# Mutations in an antibody Fv modelled against ThiS

The target was the bacterial sulfur carrier protein ThiS.

Target sequence: MQIVVNAEQLQLEKEMTLEAFIREKGINPLTIAIEYNYTIVKKEVWSTITLCEGDNLEIVTFVGGGK

Starting Fv, numbered sequentially along each chain: VH: QVQLPESGPRLVKPSETLSLTCSVSGESIETTLATWTWIRQHPGKGLEWIGNINIIEQTHYSPSLKTRLTISIDTSKNQFYLRLNSATAADTAVYYCARILVGKEGYKAVNLGMDVWGQGTTVTVSS VL: DIVMTQSPLSLPVTPGEPASISCRSSQSLLDSKGNNYLDWYLQKPGQSPQLLIYLASNRASGVPDRFSGSGSGTYFTLKISRVEAEDVGVYYCMQSFEYPYTFGQGTKVEIK

Folding the sequences together gives this model.
């Protein structure tokens, strides 16, 4: 299936939750904000969201300052 | 037109808590990719960054104020707050709220400057 | 803490002439992607500060093209190609490379 992440298409080989996707990307979940289909979704609900064909994600990492 | 009016008591007694509100209008804090910031300016002096908060509620504080400072956000009221405990005369200043606009580079947040400022509110700490 | 040092602290100008303000940081403001986390702000008399330049060289929306920023690492310059009377006020550089964010002392630009 294909999803869009930060305006780039990405192929997923299997169904997974948003939580699992973030874990596989190796991103610290405490440092990011996510828009799932144009709505900010809090970390507490990521495990309940199953990524589907054509889903749109905008992921932003807040790492403090310019570093 | 995004606006960031500051509000709160203009006179605070020493040892009491200085409390200010920044009311965001023209956009939603919940949906805006930004960092919400407090800046102050002592009489006749330059600008001092005092702290900020982002939409994932990470906070950062000036080390000189850290032990007395709390910045918080209430997305349902579209407001963010400054609370400075144990006020002294040295806390007399004009207080500004400001928005740091955030862009993206790949997955990384990038600060694009404090592009919107409130009008400022003068707080005097005096007996 | 990163110390920001502006020069000059007072800058009398004649309208129509160029003006230049420098800002030095005690540490490099350059990240691995080539961004310099240096902003310029103007505080006109009796007003809140306003953003002029972000990331060292980008003009903020609505800022006239007579304003330009340049520099990298530890040394930055704000230039006004032809000063206008409305450009008077105090100019501040600020770094957002690391917490705490810090401002320069300000440069007061006034008509001589």
């Amino acid at each position: 299936m294909q999803i869009v992440v930060n305006a780039e298409q990405l192929q997923l080989e299997k169904e997974m939750t948003l939580e699992a996707f973030i874990r596989e990307k190796g991103i610290n979940p405490l440092t990011i904000a996510i828009e799932y289909n144009y709505t900010i979704v809090k970390k507490e609900v990521w495990s309940t969201i199953t990524l589907c064909e054509g889903d749109n994600l905008e992921i932003v990492t807040f790492v403090g300052g310019g570093k | 037109q995004v606006q960031l009016p500051e509000s709160g008591p203009r006179l605070v007694k020493p040892s009491e808590t200085l409390s200010l509100t920044c009311s965001v209008s023209g956009e939603s804090i919940e949906t805006t990719l930004a960092t919400w910031t407090w800046i102050r300016q002592h009489p006749g002096k330059g600008l001092e960054w005092i702290g900020n908060i982002n939409i994932i509620e990470q906070t950062h504080y000036s080390p000189s104020l850290k032990t007395r400072l709390t910045i918080s956000i209430d997305t349902s009221k579209n407001q963010f707050y400054l609370r400075l405990n144990s006020a002294t005369a040295a806390d007399t200043a004009v207080y500004y709220c400001a928005r740091i606009l955030v862009g993206k580079e790949g997955y990384k947040a990038v600060n694009l400057g404090m592009d919107v400022w409130g009008q400022g509110t003068t707080v005097t700490v005096s007996s | 803490d990163i110390v920001m040092t502006q020069s000059p602290l007072s800058l009398p100008v004649t309208p129509g002439e160029p003006a230049s303000i420098s800002c030095r940081s005690s540490q490099s403001l350059l990240d691995s992607k080539g961004n310099n986390y240096l902003d310029w702000y103007l505080q006109k008399p009796g007003q809140s500060p306003q953003l002029l330049i972000y990331l060292a060289s980008n003009r903020a929306s609505g800022v006239p093209d007579r304003f330009s920023g340049s520099g990298s690492g530890t040394y930055f310059t704000l230039k006004i190609s032809r000063v206008e009377a409305e450009d008077v006020g105090v100019y501040y550089c600020m770094q957002s490379f690391e917490y705490p964010y810090t401002f320069g002392q300000g440069t007061k630009v006034e008509i001589k």

All structures and binding outcomes here came from computation rather than experiment.

## VL Y37N/Y99N

VL Y37 and VL Y99 rested against G66 and G64 in the target's C-terminal tail. On this prediction, Y37N/Y99N left binding about the same, and the starting design remained the running best. Neither asparagine kept a steady contact, and VH K108 lost its contacts with target V63 and G66. Neither aromatic ring appeared essential.

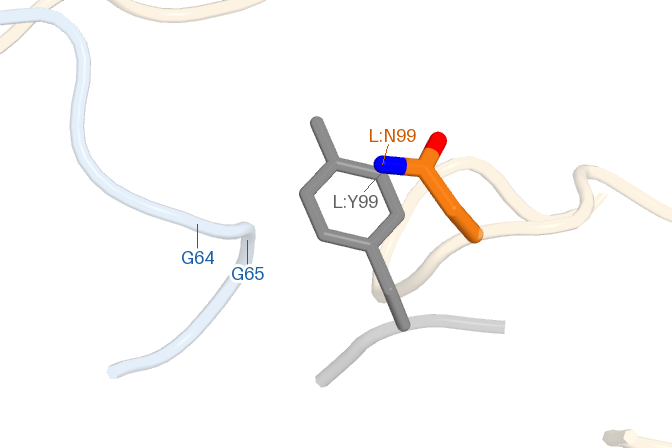
VL Y99N near target G64 and G65, with the old side chain gray, the new one orange and target residues blue. Each close-up shows one of several predicted models, with close polar atoms joined by dashes; the text counts only contacts that most of the models share.

## VH K104I/Y107G

In CDR-H3, VH K104 formed a salt bridge with target E58 and touched V60, while VH Y107 contacted target N6 and I59 and hydrogen-bonded to T61. The computed call for K104I/Y107G was essentially flat binding, so neither mutation was kept. VH I104 lay against target E58 and V60, and VH G107 retained the backbone hydrogen bond to T61. That bond requires no side chain, which may explain the tolerance.

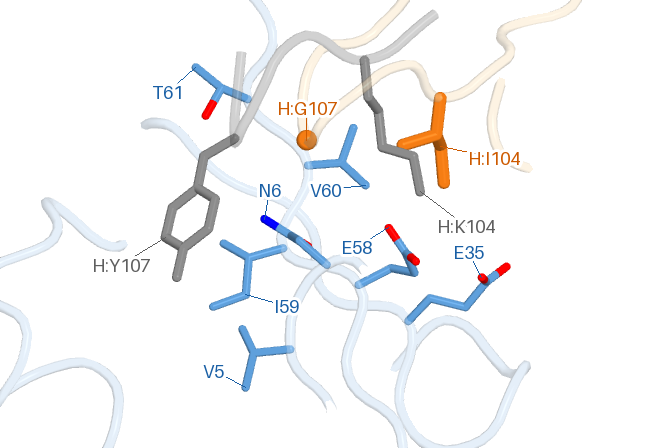
VH K104I/Y107G near target N6, E58, I59, V60 and T61.

## VH L33N/A109P

VH L33, in CDR-H1, contacted target V60 and F62. VH A109, in CDR-H3, also touched F62 and paired with the T61 backbone. The predicted outcome for L33N/A109P, relative to the running best, was a large loss, and the variant was dropped. It could not be placed reliably on the target. Proline lacks the amide hydrogen used in backbone pairing, and asparagine suits a hydrophobic patch poorly, so either could have been responsible.

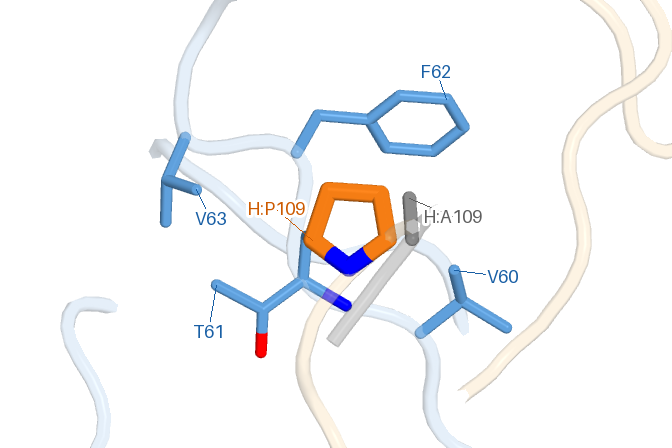
VH A109P, laid onto the earlier design's pose, near target V60, T61, F62 and V63.

## VH Y107W/K108S

VH Y107 contacted target N6, I59 and T61, while VH K108 touched V63 and hydrogen-bonded to the backbone of G66 and K67. For modelled binding, Y107W/K108S was roughly neutral and was not adopted. VH W107 kept its bonds to T61 and extended to target V5 and I27, but VH S108 only grazed V60 and T61. The larger ring may have offset the lost tail contacts, or neither side chain mattered much.

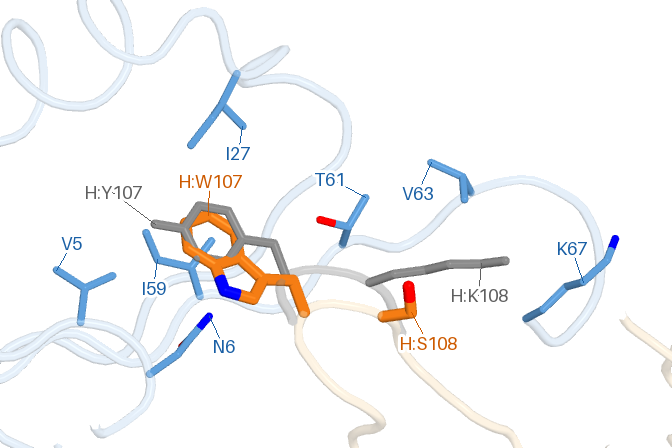
VH Y107W/K108S near target V5, N6, I27, I59, T61, V63 and K67.

## VH T31F/N111P

VH T31, in CDR-H1, brushed target I40, and VH N111, in CDR-H3, had no persistent contact. The T31F/N111P variant was predicted to bind more tightly and became the running best. VH F31 lay against target T39, VH P111 met G65, and VL F97 gained a backbone hydrogen bond to K67. Both mutations added nonpolar contact, and proline may have stiffened the loop, but their contributions were not separated.

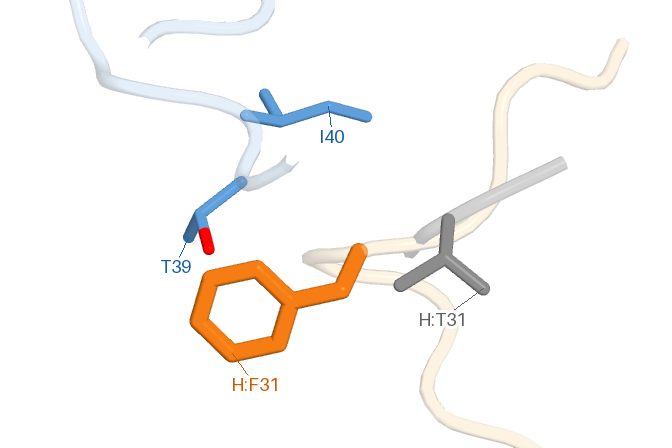
VH T31F near target T39 and I40.

## VH A34F/A109V

VH A34, in CDR-H1, made no steady contact, while VH A109 touched target F62 and bonded to the T61 backbone. Once A34F/A109V was introduced, the modelled interaction strengthened, and both mutations were carried forward. VH V109 contacted target V60 and F62 and paired with the backbone of V63 as well as T61. Valine favors an extended backbone and plausibly suited this hydrophobic stretch. VH F34 had no steady contact either, though an indirect contribution remained possible.

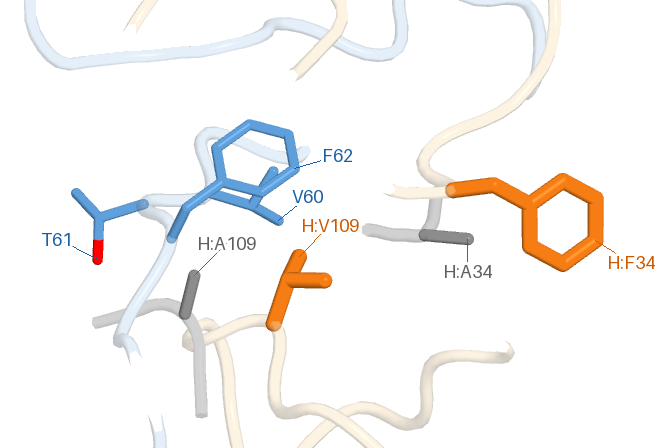
VH A34F/A109V near target V60, T61 and F62.

## VH I56F/K104H

VH I56, in CDR-H2, sat among target T31, I32, A33 and F62, and VH K104 now formed salt bridges with E35 and E58. On this prediction, I56F/K104H made binding much weaker, and it was discarded. No dependable pose emerged. Because the lysine had earlier been replaced without evident cost, crowding by the phenylalanine was the likelier cause, although the mostly uncharged histidine may have contributed.

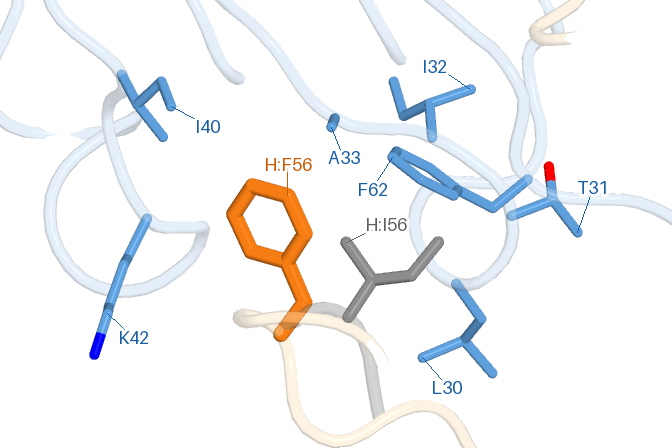
VH I56F near target T31, I32, A33 and F62.

## VH T32E with VL Y101F

VH T32, in CDR-H1, lightly touched target I40. VL Y101, in CDR-L3, contacted G64 and hydrogen-bonded to its backbone. The computed call for the pair was sharply reduced binding, and the running best stood. VH E32 still only grazed I40, while VL F101 lost the hydrogen bond and lay against G65. VH V109 also lost its backbone bond to target V63. A new charge beside a hydrophobic surface may have disturbed the loops, so the missing hydroxyl was not necessarily the cause.

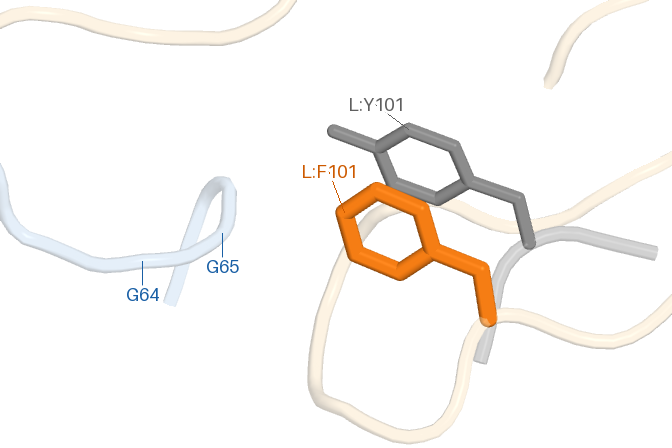
VL Y101F near target G64 and G65.

## VH H60Y with VL Y37W

VH H60, in CDR-H2, lacked a lasting contact, and VL Y37, in CDR-L1, lay against target G65 and G66. The predicted outcome was a gain, making this variant the running best. VH Y60 also lacked a lasting contact, and VL W37 met the same glycines. A broader ring may have covered their exposed backbone better, but the unchanged contacts did not explain the gain.

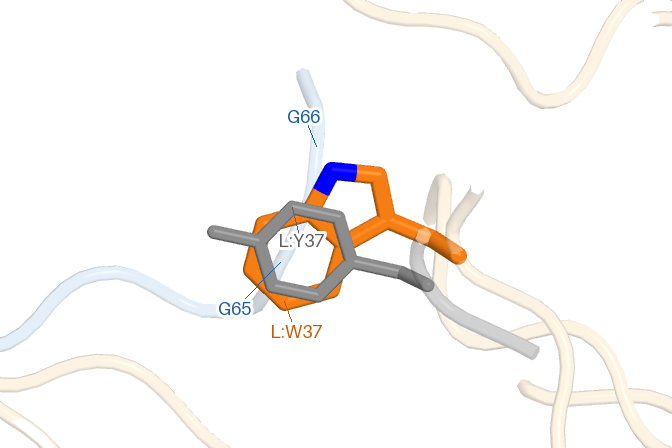
VL Y37W near target G65 and G66.

## VH L33V with VL D31F

VH L33 now spanned target I40 and V60, and VL D31, in CDR-L1, touched G66. For modelled binding, this pair was strongly detrimental and was not retained. VH V33 contacted I40 and F62 but no longer V60. VL F31 still touched G66, while VL F97 and VL E98 lost packing against target K67. The shorter valine may have underfilled the hydrophobic patch, or the new ring may have disturbed the tail.

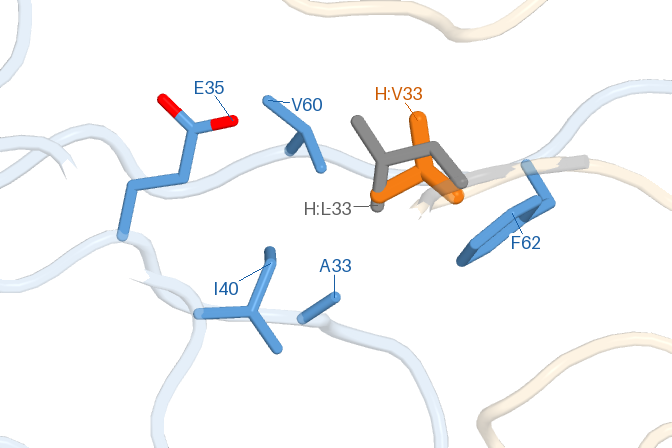
VH L33V near target I40, V60 and F62.

## VH I55L with VL Y99D

VH I55, in CDR-H2, contacted target I40, and VL Y99, in CDR-L3, contacted G64. The variant and the running best were predicted to bind about equally, so the latter was kept. VH L55 switched to target F62, and VL D99 only skimmed G64. VH E30 gained a salt bridge with target K42, while VH F31 left T39. The gains and losses may have balanced.

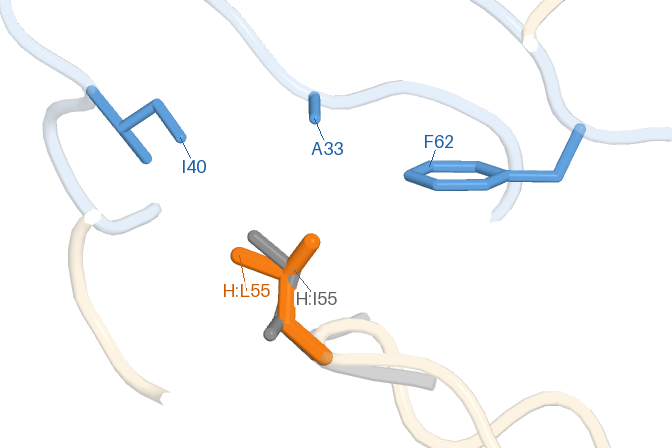
VH I55L near target A33, I40 and F62.

## VH K108I/V109T

VH K108 touched target V63, while VH V109 contacted V60 and F62 and paired with T61 and V63. Once K108I/V109T was introduced, the modelled interaction weakened greatly, and the variant was set aside. The pose shifted, with VH I108 meeting target I27, I59 and T61. VH T109 hydrogen-bonded to N6 and E58 and paired with I59 and T61. Threonine resembles valine in shape, but its hydroxyl, perhaps with the new isoleucine, may have drawn the loop into a less favorable register.

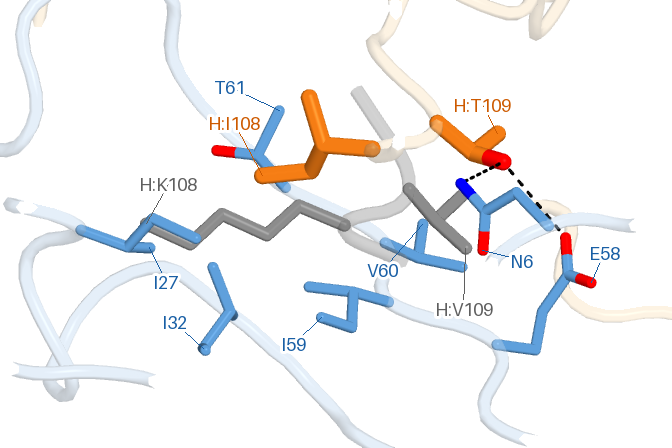
VH K108I/V109T near target N6, I27, E58, I59 and T61, with the old binder laid onto the new pose.

## VH L33V/V109R

VH L33 contacted target I40 and V60, and VH V109 lay against V60 and F62 while pairing with T61 and V63. On this prediction, L33V/V109R made binding far weaker, and it was not kept. VH R109 preserved those contacts and added salt bridges with target E35 and E58, but VH K104 lost its bridge to E35, suggesting competition. VH V33 again lost V60. A second large loss involving L33V implicated the shorter side chain, although it was never tested alone.

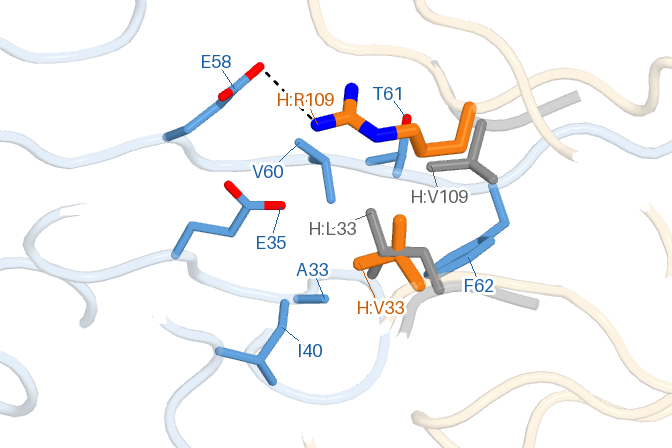
VH L33V/V109R near target E35, I40, E58, V60 and F62.

## VH N54W with VL Y101T

VH N54, in CDR-H2, touched target F62, and VL Y101 hydrogen-bonded to the G64 backbone. The computed call was a steep fall in binding, leaving the running best unchanged. VH W54 spread across target F62, V63 and G64, while VL T101 had no steady contact. VH I55 lost target I40 and VH I56 lost I32, suggesting that the bulky tryptophan had displaced its neighbors.

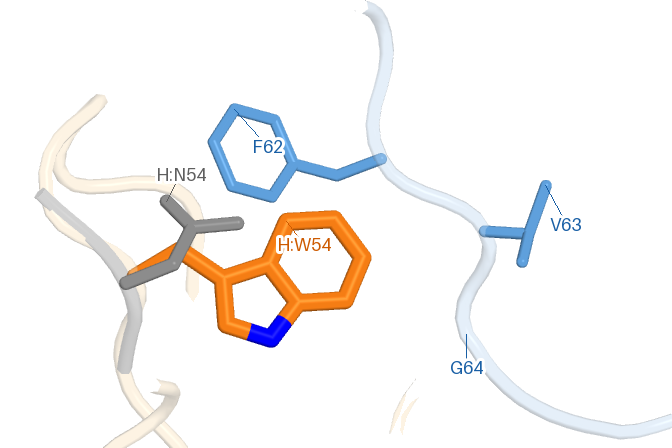
VH N54W near target F62, V63 and G64.

## VL Y99L/Y101P

VL Y99 lay against target G64, and VL Y101 bonded to that glycine's backbone. The predicted outcome for Y99L/Y101P was little change, and neither mutation was carried forward. VL L99 kept the contact, whereas VL P101 made no stable one. VH Y60 reached G64, and VL S96 gained a backbone bond to target G66. The tyrosine's hydrogen bond therefore seemed dispensable here, casting more suspicion on VH T32E and VH N54W in the earlier pairs.

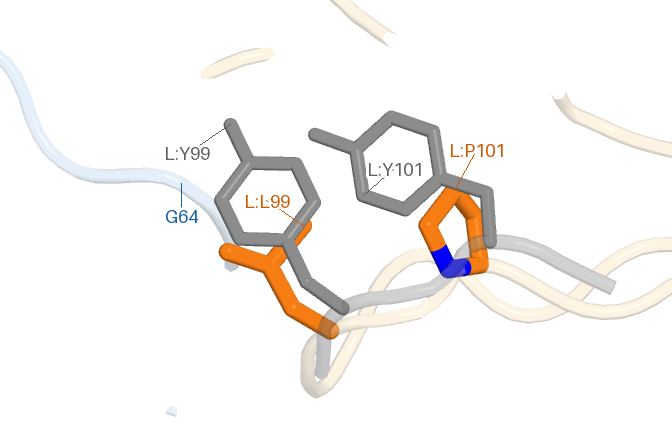
VL Y99L/Y101P near target G64.

## VH I56Y with VL E98P

VH I56 contacted target T31, I32, A33 and F62, and VL E98, in CDR-L3, formed a salt bridge with K67. For modelled binding, this pair was highly detrimental and was dropped. VH Y56 hydrogen-bonded to the backbone of target I34 and V41 but left T31 and I32, while VH L33 lost V60. VL P98 had no lasting contact. As with phenylalanine, an aromatic ring at VH 56 probably fitted poorly, though the lost salt bridge may also have mattered.

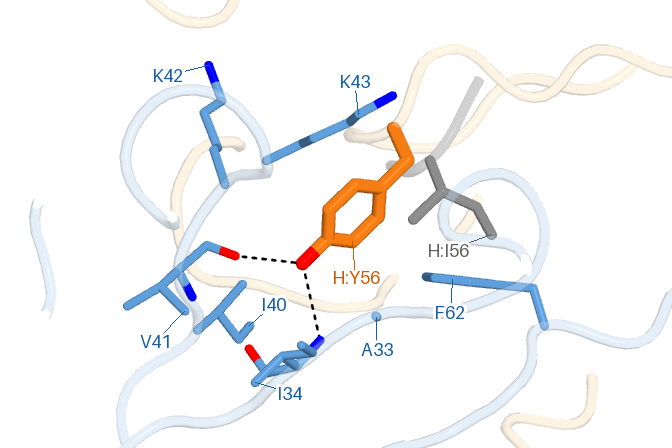
VH I56Y near target A33, I34, V41 and F62.

## What the predictions favor

The overall best design carried VH T31F/A34F/H60Y/A109V/N111P and VL Y37W. It had a confidently modelled interface and was predicted to bind far better than the start.

Final Fv: VH: QVQLPESGPRLVKPSETLSLTCSVSGESIEFTLFTWTWIRQHPGKGLEWIGNINIIEQTYYSPSLKTRLTISIDTSKNQFYLRLNSATAADTAVYYCARILVGKEGYKVVPLGMDVWGQGTTVTVSS VL: DIVMTQSPLSLPVTPGEPASISCRSSQSLLDSKGNNWLDWYLQKPGQSPQLLIYLASNRASGVPDRFSGSGSGTYFTLKISRVEAEDVGVYYCMQSFEYPYTFGQGTKVEIK

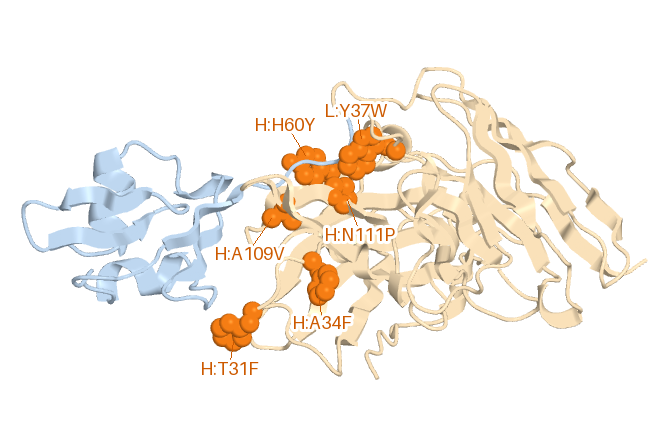
The final complex, with the target pale blue, the binder pale orange and side chains that differ from the start as orange spheres.

The predictions favored CDR-H3 backbone pairing with target T61 and V63, with a small hydrophobic residue, preferably valine, at VH 109. The surface formed by target I32, A33, I40, V60 and F62 appeared to want leucine at VH 33, isoleucine at VH 56 and a compact residue at VH 54. Rings at VH 31, VH 111 and VL 37 accompanied predicted gains, lying against target T39 and the tail glycines. VH 104, VH 107 and VL 99 tolerated varied side chains.

Changes to avoid, all inferred from paired mutations, were aromatic bulk at VH 54 or 56, a shorter or polar residue at VH 33, an acid at VH 32, and proline, threonine or arginine at VH 109. Added hydrogen bonds and salt bridges did not rescue predicted binding when the hydrophobic fit was disturbed.